A nanobody against a viral lipocalin-like protein

A histidine on a β-strand, flanked by greasy side chains and a nearby helix, is the most distinctive residue of this site. The target is a lipocalin/cytosolic fatty-acid binding domain-containing protein from a prokaryotic dsDNA virus. All structures and binding outcomes here are computed, and none is measured.

Target sequence: MAIDNVQELLEEQLGKRKFDVVTTTAMTSKNYYCIHFLADSAVTTLTCPEAQSGTGSTPSSLERTYTAGTTLFLNVTEIDMSSGLAICYYEQNY

Starting nanobody: QVQLQESGGGLVQAGGSLRLSCAASGSDSPFFIMGWYRQAPGKQREFVAISIGGETYYAGSVKGRFTISRDNAKNTVYLQMNSLEPEDTAVYYCNVMRGLPGYWGQGTQVTVSA

Computed backbone of the complex, before any changes:
Amino acid sequence: MAIDNVQELLEEQLGKRKFDVVTTTAMTSKNYYCIHFLADSAVTTLTCPEAQSGTGSTPSSLERTYTAGTTLFLNVTEIDMSSGLAICYYEQNY
Amino acid sequence: QVQLQESGGGLVQAGGSLRLSCAASGSDSPFFIMGWYRQAPGKQREFVAISIGGETYYAGSVKGRFTISRDNAKNTVYLQMNSLEPEDTAVYYCNVMRGLPGYWGQGTQVTVSA
């Protein structure tokens, strides 16, 4: 299927990046740009430096349960989970 | 193009065993992440077991009964399922990833009768 060229392109970009396998140990002072949840995960801390705060924008709402298969494309410097399993990819060339 | 072939499903009585296999073709490199998910009728697909490099992870409901293993030379992942219960009845899906997104098999039916 020609439509799957996007899938192969993303695999190439992310498949060569360093990552951490994250469970319940708090990960701090990181520079992640992609979080992929492999199992249902309860996120208690998610620090996103580029998230904007203001009327109607509450970044702490990202500290929630994610179902398996969910992917976040955002800069994360800290993640702590009370349960679950995630792959956290560093910025390319890190 | 990556293609996945699951096998080993079937009908088994409670307390029995099955071994699932999933062979990946269309890639010359082994997948670092290989795993199994399952979906029972009317339920969301759920995590069962995954192998990430040399580490393995299991859902609580299957820990101690199921064992995931892999053969990197054959680019194949296995799920040994022992002490099967009727609640294990589901379609089991193979998932492989090198990065995102991953690839999914078409699934194999496992039915555990009382």
């Amino acid at each position: 299927m020609a439509i799957d060229n996007v899938q192969e392109l993303l695999e190439e970009q992310l498949g060569k990046r360093k990552f951490d396998v994250v469970t319940t140990t708090a990960m701090t002072s990181k520079n992640y740009y992609c979080i992929h949840f492999l199992a249902d995960s309860a996120v208690t801390t998610l620090t996103c430096p580029e998230a904007q705060s203001g009327t109607g924008s509450t970044p702490s709402s990202l500290e929630r349960t994610y179902t398996a298969g969910t992917t976040l494309f955002l800069n994360v410097t800290e993640i702590d989970m009370s349960s679950g399993l995630a792959i956290c990819y560093y910025e390319q060339n890190y | 193009q990556v293609q996945l072939q699951e096998s080993g499903g079937g009908l088994v009585q409670a307390g029995g065993s099955l071994r699932l296999s999933c062979a990946a073709s269309g890639s010359d490199s082994p997948f670092f992440i290989m795993g199994w998910y399952r979906q029972a009728p009317g339920k969301q697909r759920e995590f069962v077991a995954i192998s990430i490099g040399g580490e393995t992870y299991y859902a609580g409901s299957v820990k101690g009964r199921f064992t995931i293993s892999r053969d990197n030379a054959k680019n194949t992942v296995y799920l040994q399922m022992n002490s099967l219960e009727p609640e294990d009845t589901a379609v089991y899906y193979c998932n492989v990833m090198r990065g995102l997104p991953g690839y999914w098999g078409q699934g194999t039916q496992v039915t555990v009768s009382a």

Numbering runs sequentially along each chain, without an antibody scheme. Every substitution is in the binder, and each round modifies the incumbent, the best design so far.

1. Binder Tyr57 in CDR2 rests on target Val21 and Leu85, while Leu100 in CDR3 lies against target Leu14, His36, Thr71 and Tyr89. What follows from p.Tyr57Val/p.Leu100Phe?

Prediction: The variant scores far below the starting design and has no reliable placement. Valine may be too short or phenylalanine too bulky, but the two effects cannot be separated.

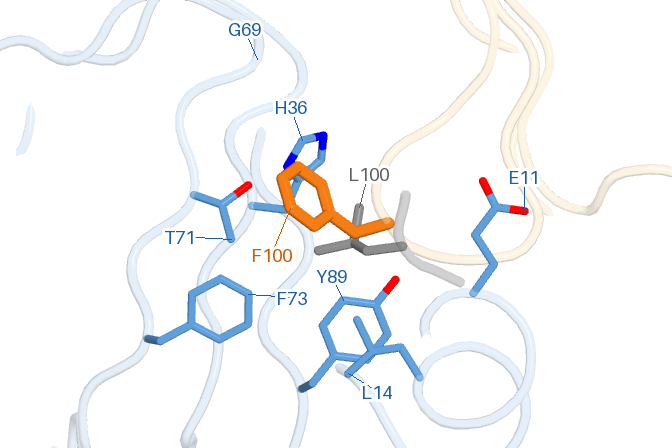
The site of p.Leu100Phe near target Leu14, His36 and Thr71, with the old side chain gray, the new one orange and target residues blue. Only one of the repeated predictions is pictured each time, with dashes for its possible hydrogen bonds; the text counts only contacts that most of the models share.

2. In CDR3, Met97 leans on target His36, Gly99 only grazes the target's helix, and Pro101 meets target Gln7 and Leu10. How does p.Met97Glu/p.Gly99Val/p.Pro101Ile fare?

Prediction: Predicted binding is stronger, and this becomes the incumbent. Glu97 hydrogen-bonds to target His36, Val99 covers target Leu10, Glu11, Leu14 and Gly15, and Ile101 keeps proline's partners. A polar partner for the histidine and fuller packing on the helix may both contribute.

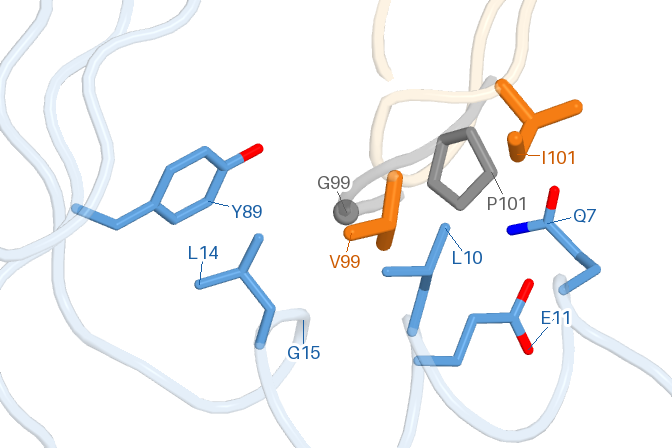
The substitutions p.Gly99Val/p.Pro101Ile beside target Gln7, Leu10, Glu11 and Leu14.

3. Binder Tyr57 now spans target Val21, Thr23 and Leu85. Leu100 occupies a pocket of target Leu10, Leu14, Cys34, His36, Thr71 and Phe73, and Ile101 touches target Gln7 and Leu10. What does p.Tyr57Pro/p.Leu100Phe/p.Ile101Arg do?

Prediction: It scores far below the incumbent, with no dependable docking. Proline could distort CDR2, phenylalanine could crowd the pocket, and arginine brings charge to a partly greasy surface.

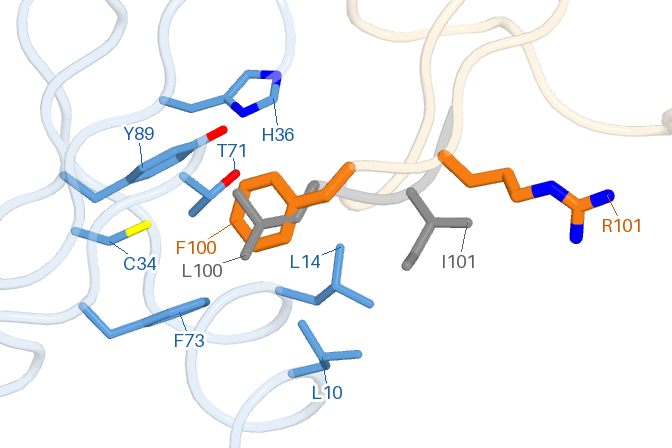
The sites of p.Leu100Phe/p.Ile101Arg near target Leu10, Leu14, His36 and Phe73.

4. With binder Leu100 in that pocket and Ile101 on target Gln7 and Leu10, what is the effect of p.Leu100Arg/p.Ile101Val?

Prediction: Predicted affinity falls sharply. Arg100 reaches target His36, Thr71 and Phe73 but neither leucine, and Val101 finds no lasting partner. Charge in a largely nonpolar pocket and a looser hold on the helix are plausible costs.

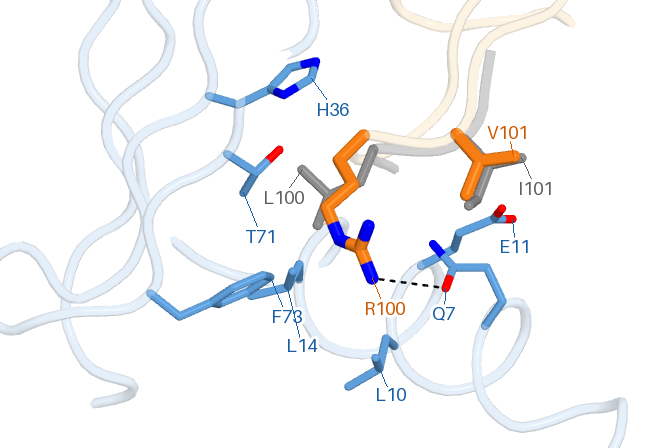
The substitutions p.Leu100Arg/p.Ile101Val with target Leu10, Leu14, His36 and Phe73.

5. Binder Ile52 in CDR2 touches target Val21 and Leu38. Glu97 bonds to target His36, Val99 lies on the helix, and Leu100 fills the pocket. How does p.Ile52Glu/p.Glu97Asp/p.Val99Leu/p.Leu100Val compare?

Prediction: It is predicted to bind far worse, and its position is uncertain. Glu52 would put charge on a hydrophobic patch, while the shorter side chains at 97 and 100 may fall short of their partners.

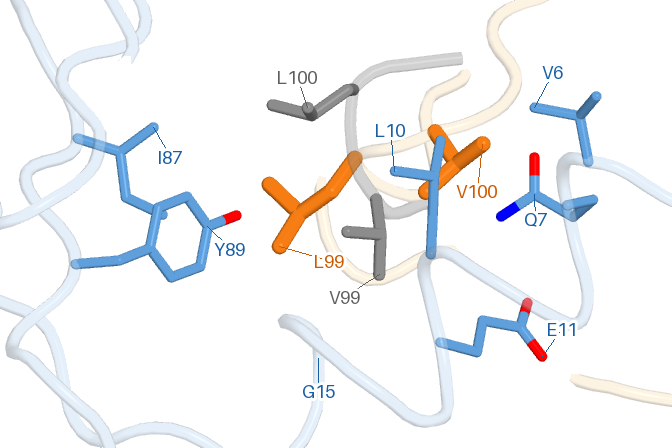
The substitutions p.Val99Leu/p.Leu100Val laid onto the incumbent's pose, near target Leu10, Glu11 and Tyr89.

6. Binder Ile33 in CDR1 contacts target Leu38, and Arg98 forms a salt bridge with target Glu11. Glu97 and Ile101 still meet the histidine and the helix, respectively. What comes of p.Ile33Arg/p.Glu97Arg/p.Arg98Lys/p.Ile101Val?

Prediction: Predicted binding is much weaker, and no credible complex emerges. Arginine probably suits neither the leucine facing position 33 nor the histidine facing 97, though neither substitution is tested alone.

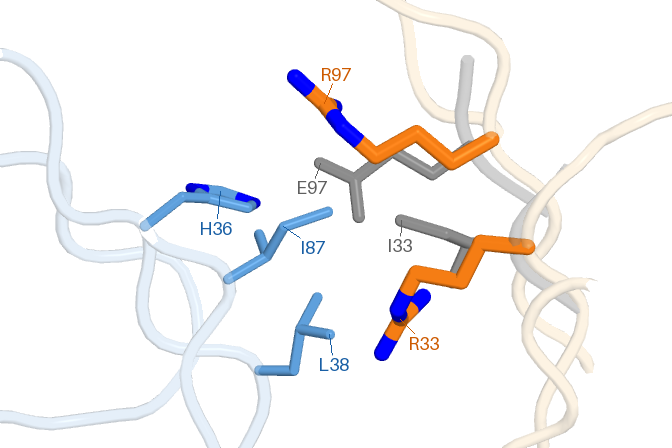
The substitutions p.Glu97Arg/p.Ile33Arg laid onto the incumbent's pose, near target His36, Leu38 and Ile87.

7. In CDR2, Ile50 touches target Leu38 and Leu85, and Tyr57 covers target Val21, Thr23 and Leu85. What happens with p.Ile50Ala/p.Tyr57His?

Prediction: It scores about level with the incumbent, which stays. Ala50 merely brushes target Leu85, and His57 retains only that residue. Binder Ile52 gains target Leu85 and Ile87, which may compensate.

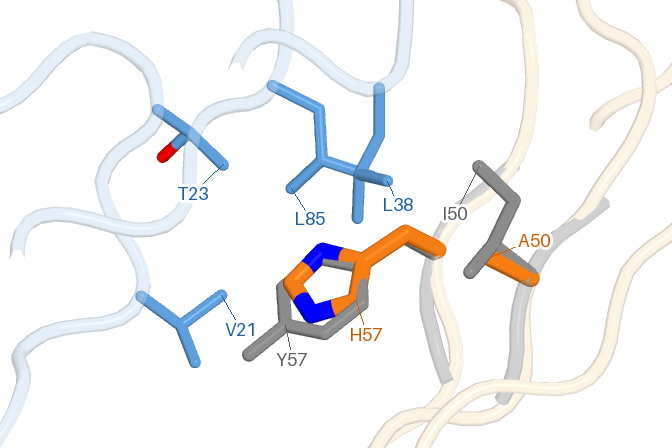
The substitutions p.Tyr57His/p.Ile50Ala facing target Val21, Thr23, Leu38 and Leu85.

8. Binder Phe32 in CDR1 meets target Phe19, Ile33 meets target Leu38, Gly54 in CDR2 has no regular partner, and Val99 lies on the helix. Where does p.Phe32Leu/p.Ile33Val/p.Gly54Glu/p.Val99Gly land?

Prediction: Predicted affinity is essentially unchanged, so the incumbent stands. Leu32 and Val33 keep the same partners, Glu54 stays unengaged, and Gly99 skims the helix. Gains and losses may be cancelling.

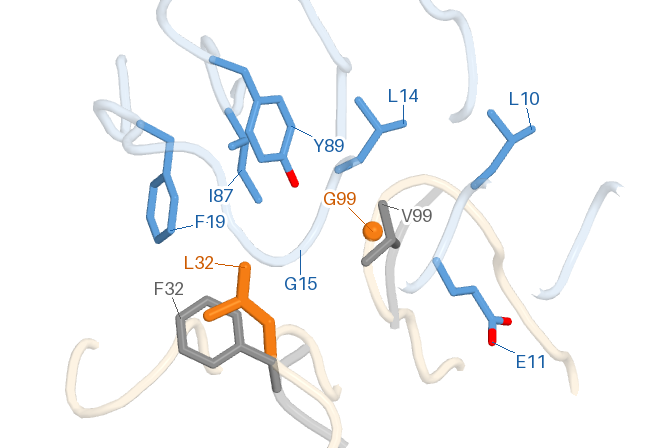
The substitutions p.Val99Gly/p.Phe32Leu with target Leu10, Glu11, Leu14 and Phe19.

9. Binder Thr56 in CDR2 makes no consistent contact, whereas Val99 touches target Leu10, Glu11, Leu14 and Gly15. What does p.Thr56Pro/p.Val99Gly change?

Prediction: Predicted binding holds about steady, and the incumbent remains. Pro56 makes no lasting contact, Gly99 hardly meets the helix, and Leu100 loses part of its pocket. Valine at 99 therefore looks dispensable in this setting.

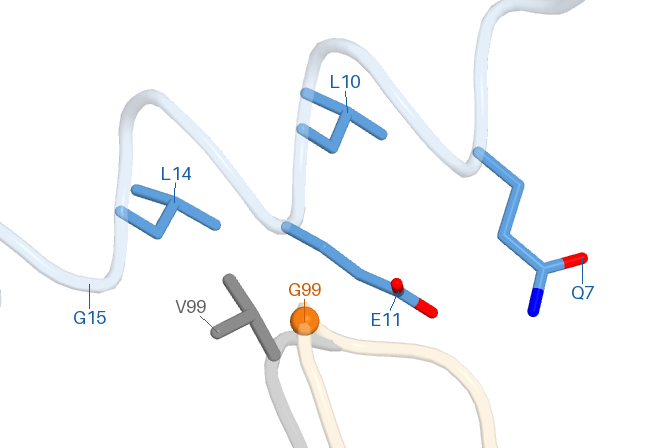
The substitution p.Val99Gly beside target Leu10, Glu11, Leu14 and Gly15.

10. Binder Ile33 rests on target Leu38, and Glu97 bonds to target His36. How does p.Ile33His/p.Glu97Asp score?

Prediction: It scores far below the incumbent and cannot be placed with confidence. Aspartate keeps the charge but is a carbon shorter, so reach may matter. A polar ring beside target Leu38 could equally be responsible.

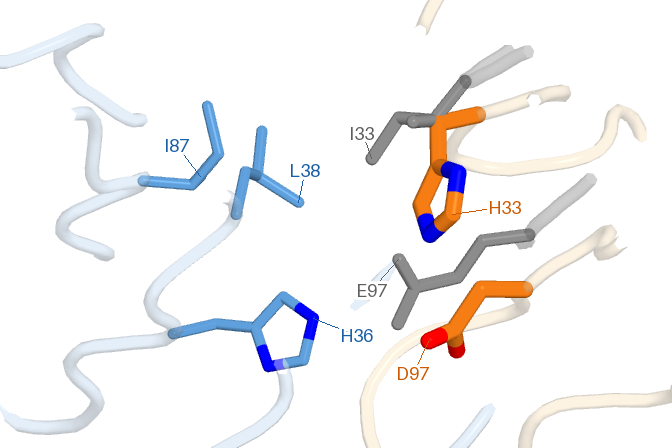
The sites of p.Glu97Asp/p.Ile33His near target His36, Leu38 and Ile87.

11. Binder Ile50, Ile52 and Tyr57 together cover target Val21, Thr23, Leu38 and Leu85, while Tyr103 in CDR3 grazes target Gln7. What results from p.Ile50Met/p.Ile52Thr/p.Tyr57Gln/p.Tyr103Ile?

Prediction: Predicted affinity falls a long way. Met50 and Gln57 touch only target Leu85, Thr52 touches only target Val21, and Ile103 has no stable contact. CDR2 probably becomes too polar, and position 52 no longer makes up for its neighbors as it may have in round 7.

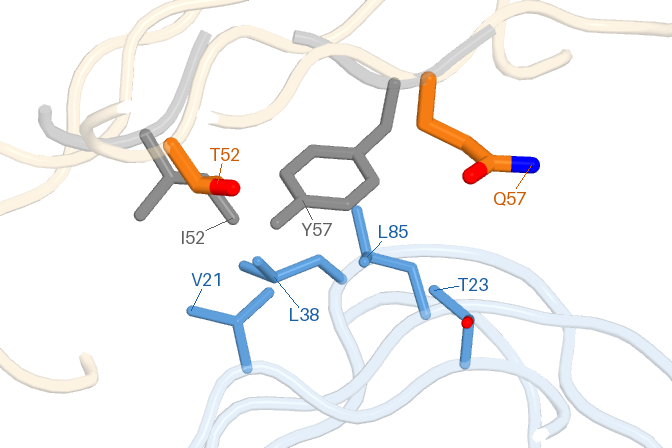
The substitutions p.Tyr57Gln/p.Ile52Thr facing target Val21, Thr23, Leu38 and Leu85.

12. Binder Tyr57 lies over target Val21, Thr23 and Leu85, Leu100 fills the pocket, and Tyr103 brushes target Gln7. What about p.Tyr57Glu/p.Leu100Val/p.Tyr103Trp?

Prediction: The set is predicted to destabilize the complex. Glu57 keeps only target Leu85, Val100 keeps only target Leu10 and His36, and Trp103 remains marginal. An underfilled pocket and thinner CDR2 coverage are likely reasons.

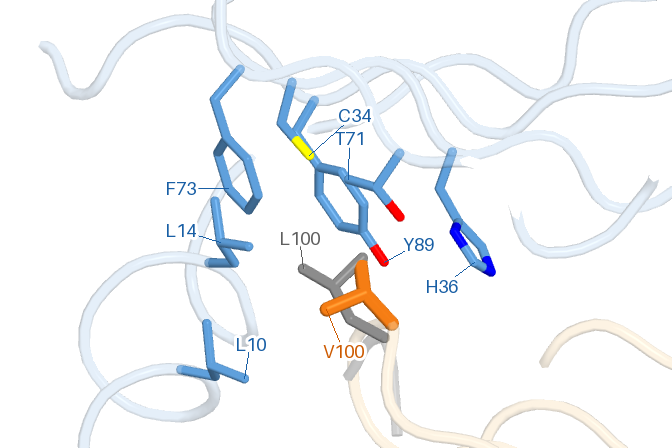
The substitution p.Leu100Val among target Leu10, Leu14, His36, Thr71 and Phe73.

13. Binder Phe32 touches target Phe19, and Ile33 touches target Leu38. What does p.Phe32Leu/p.Ile33Val do without the other substitutions of round 8?

Prediction: Predicted affinity rises, giving a new incumbent. Both positions keep their partners, and binder Ile52 adds target Leu85 and Ile87, although CDR3 loses some helix contact. Smaller CDR1 side chains may let CDR2 settle closer. In round 8, Glu54, Gly99 or both apparently masked the benefit.

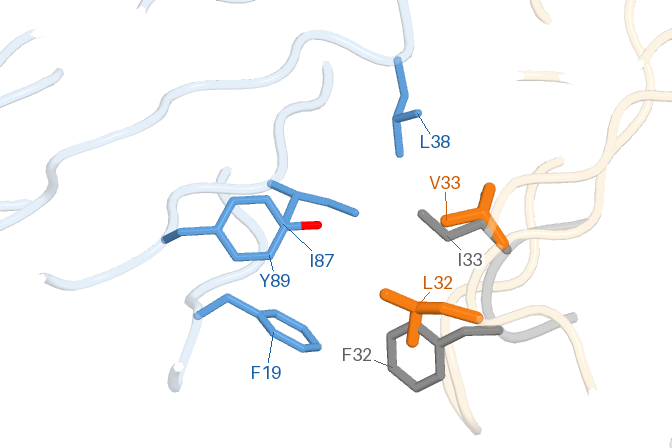
The substitutions p.Phe32Leu/p.Ile33Val beside target Phe19, Leu38 and Ile87.

14. Binder Ile52 now contacts target Val21, Leu38, Leu85 and Ile87. Val99 sits on the helix, Leu100 sits in the pocket, and Tyr103 skims target Gln7. How does p.Ile52Val/p.Val99Arg/p.Leu100Val/p.Tyr103Phe perform?

Prediction: It is predicted to bind worse. Arg99 extends to target Phe19 and Tyr89 and hydrogen-bonds to the backbone of target Gly15, while Phe103 stays peripheral. However, Val52 retains only target Val21, and Val100, despite a backbone hydrogen bond to target His36, loses target Leu14, Cys34 and Phe73. The lost packing seems to outweigh the new bonds.

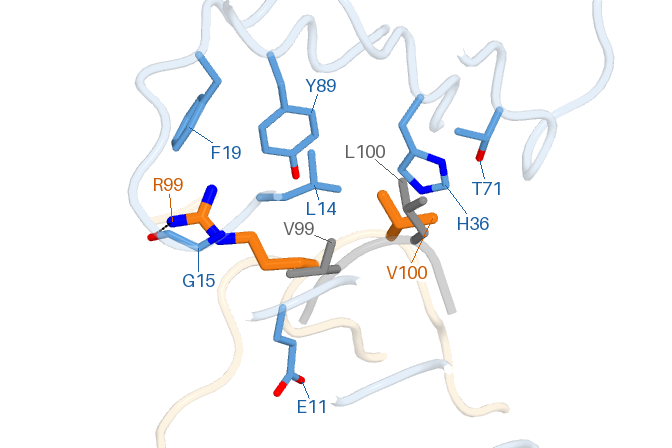
The substitutions p.Leu100Val/p.Val99Arg with target Glu11, Gly15, Phe19, His36 and Tyr89.

15. Binder Glu97 bonds to target His36, and Val99 touches target Leu10, Glu11 and Leu14. What is the result of p.Glu97Tyr/p.Val99Gly?

Prediction: Predicted binding is weaker. Tyr97 lies against target His36 and Leu38 without the hydrogen bond, Gly99 makes only glancing contact, and binder Leu100 and Ile101 lose target Leu10. Since earlier designs tolerate Gly99, suspicion falls mainly on the loss of glutamate.

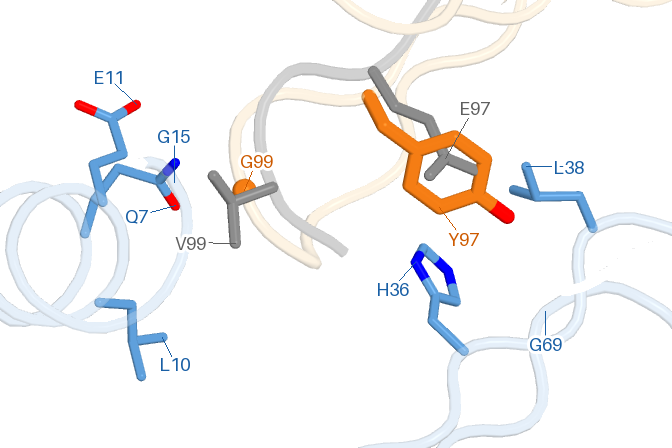
The substitutions p.Val99Gly/p.Glu97Tyr near target Leu10, Glu11, His36 and Leu38.

16. Binder Glu97 partners target His36, which also lines the pocket around Leu100. How does p.Glu97Gln/p.Leu100Tyr compare?

Prediction: It scores below the incumbent. Gln97 preserves the hydrogen bond, and Tyr100 adds a backbone bond to target Glu11 but loses target Leu10 and Cys34. The salt bridge from binder Arg98 to target Glu11 also disappears. The larger ring may displace the loop, and the missing charge at 97 could matter too.

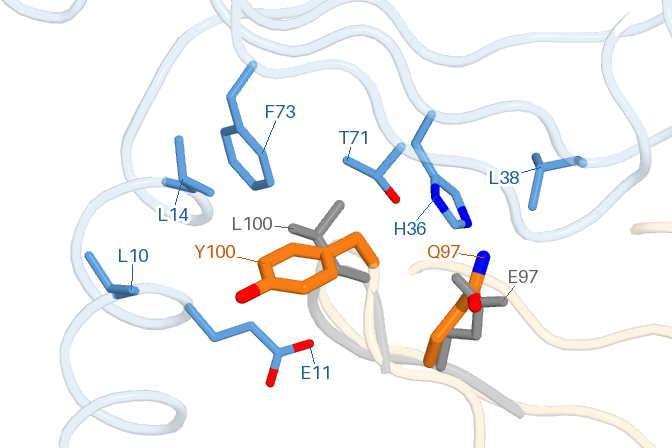
The substitutions p.Leu100Tyr/p.Glu97Gln with target Glu11, Leu14, His36 and Phe73.

17. Binder Asp28 in CDR1 and Thr56 have no regular partners, Ile50 touches target Leu38 and Leu85, and Tyr103 grazes target Gln7. What follows from p.Asp28Ser/p.Ile50Leu/p.Thr56Pro/p.Tyr103Arg?

Prediction: The set is predicted to stabilize the complex and becomes the incumbent. Leu50 keeps target Leu38, and binder framework residue Phe47 picks up target Leu85, while Ile52 loses target Ile87. Ser28, Pro56 and Arg103 make no sustained contact. These contacts do not explain the gain.

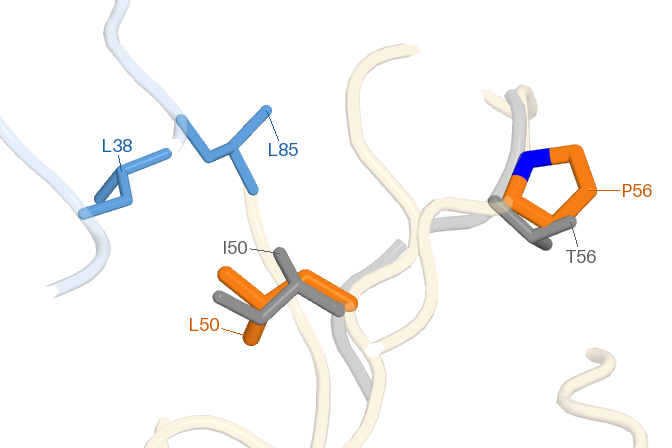
The substitutions p.Ile50Leu/p.Thr56Pro with target Leu38 and Leu85.

The best design carries the substitutions of rounds 2, 13 and 17. It scores far above the starting nanobody, and its interface is predicted with moderate confidence.

Final nanobody: QVQLQESGGGLVQAGGSLRLSCAASGSSSPFLVMGWYRQAPGKQREFVALSIGGEPYYAGSVKGRFTISRDNAKNTVYLQMNSLEPEDTAVYYCNVERVLIGRWGQGTQVTVSA

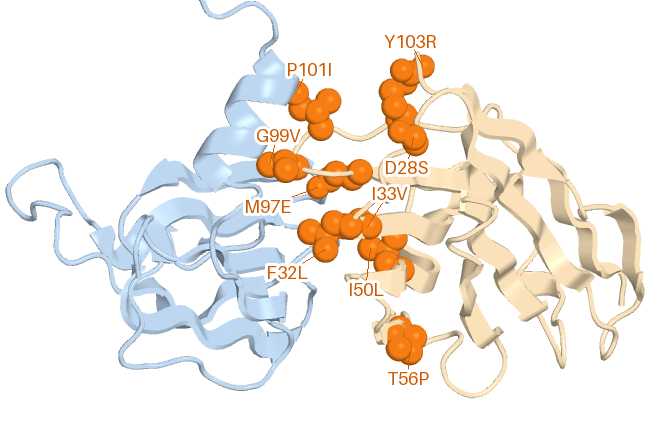
The whole final complex, with the target pale blue, the binder pale orange and side chains that differ from the start as orange spheres.

The predictions favor leucine at binder position 100, in the pocket formed by target Leu10, Leu14, His36, Thr71 and Phe73. Every variant with valine, phenylalanine, tyrosine or arginine there scores lower, though each carries other substitutions too. They also favor glutamate at binder position 97, hydrogen-bonded to target His36. Binder Val99 and Ile101 supply nonpolar cover for the helix, with some latitude at 99.

On the target's sheet and adjoining loops, the predictions favor midsized aliphatic side chains: binder Leu32 on target Phe19, Val33 and Leu50 on target Leu38, and Ile52 across target Val21, Leu38 and Leu85. Binder Tyr57 extends this cover, and histidine is tolerated there alongside Ala50. From the framework, Tyr37 hydrogen-bonds to the backbone of target Leu38, and Phe47 rests on target Ala39 and Leu85. The predictions argue against polar or charged side chains at binder positions 33 and 52, shortening or neutralizing Glu97, and trading hydrophobic fit for extra hydrogen bonds.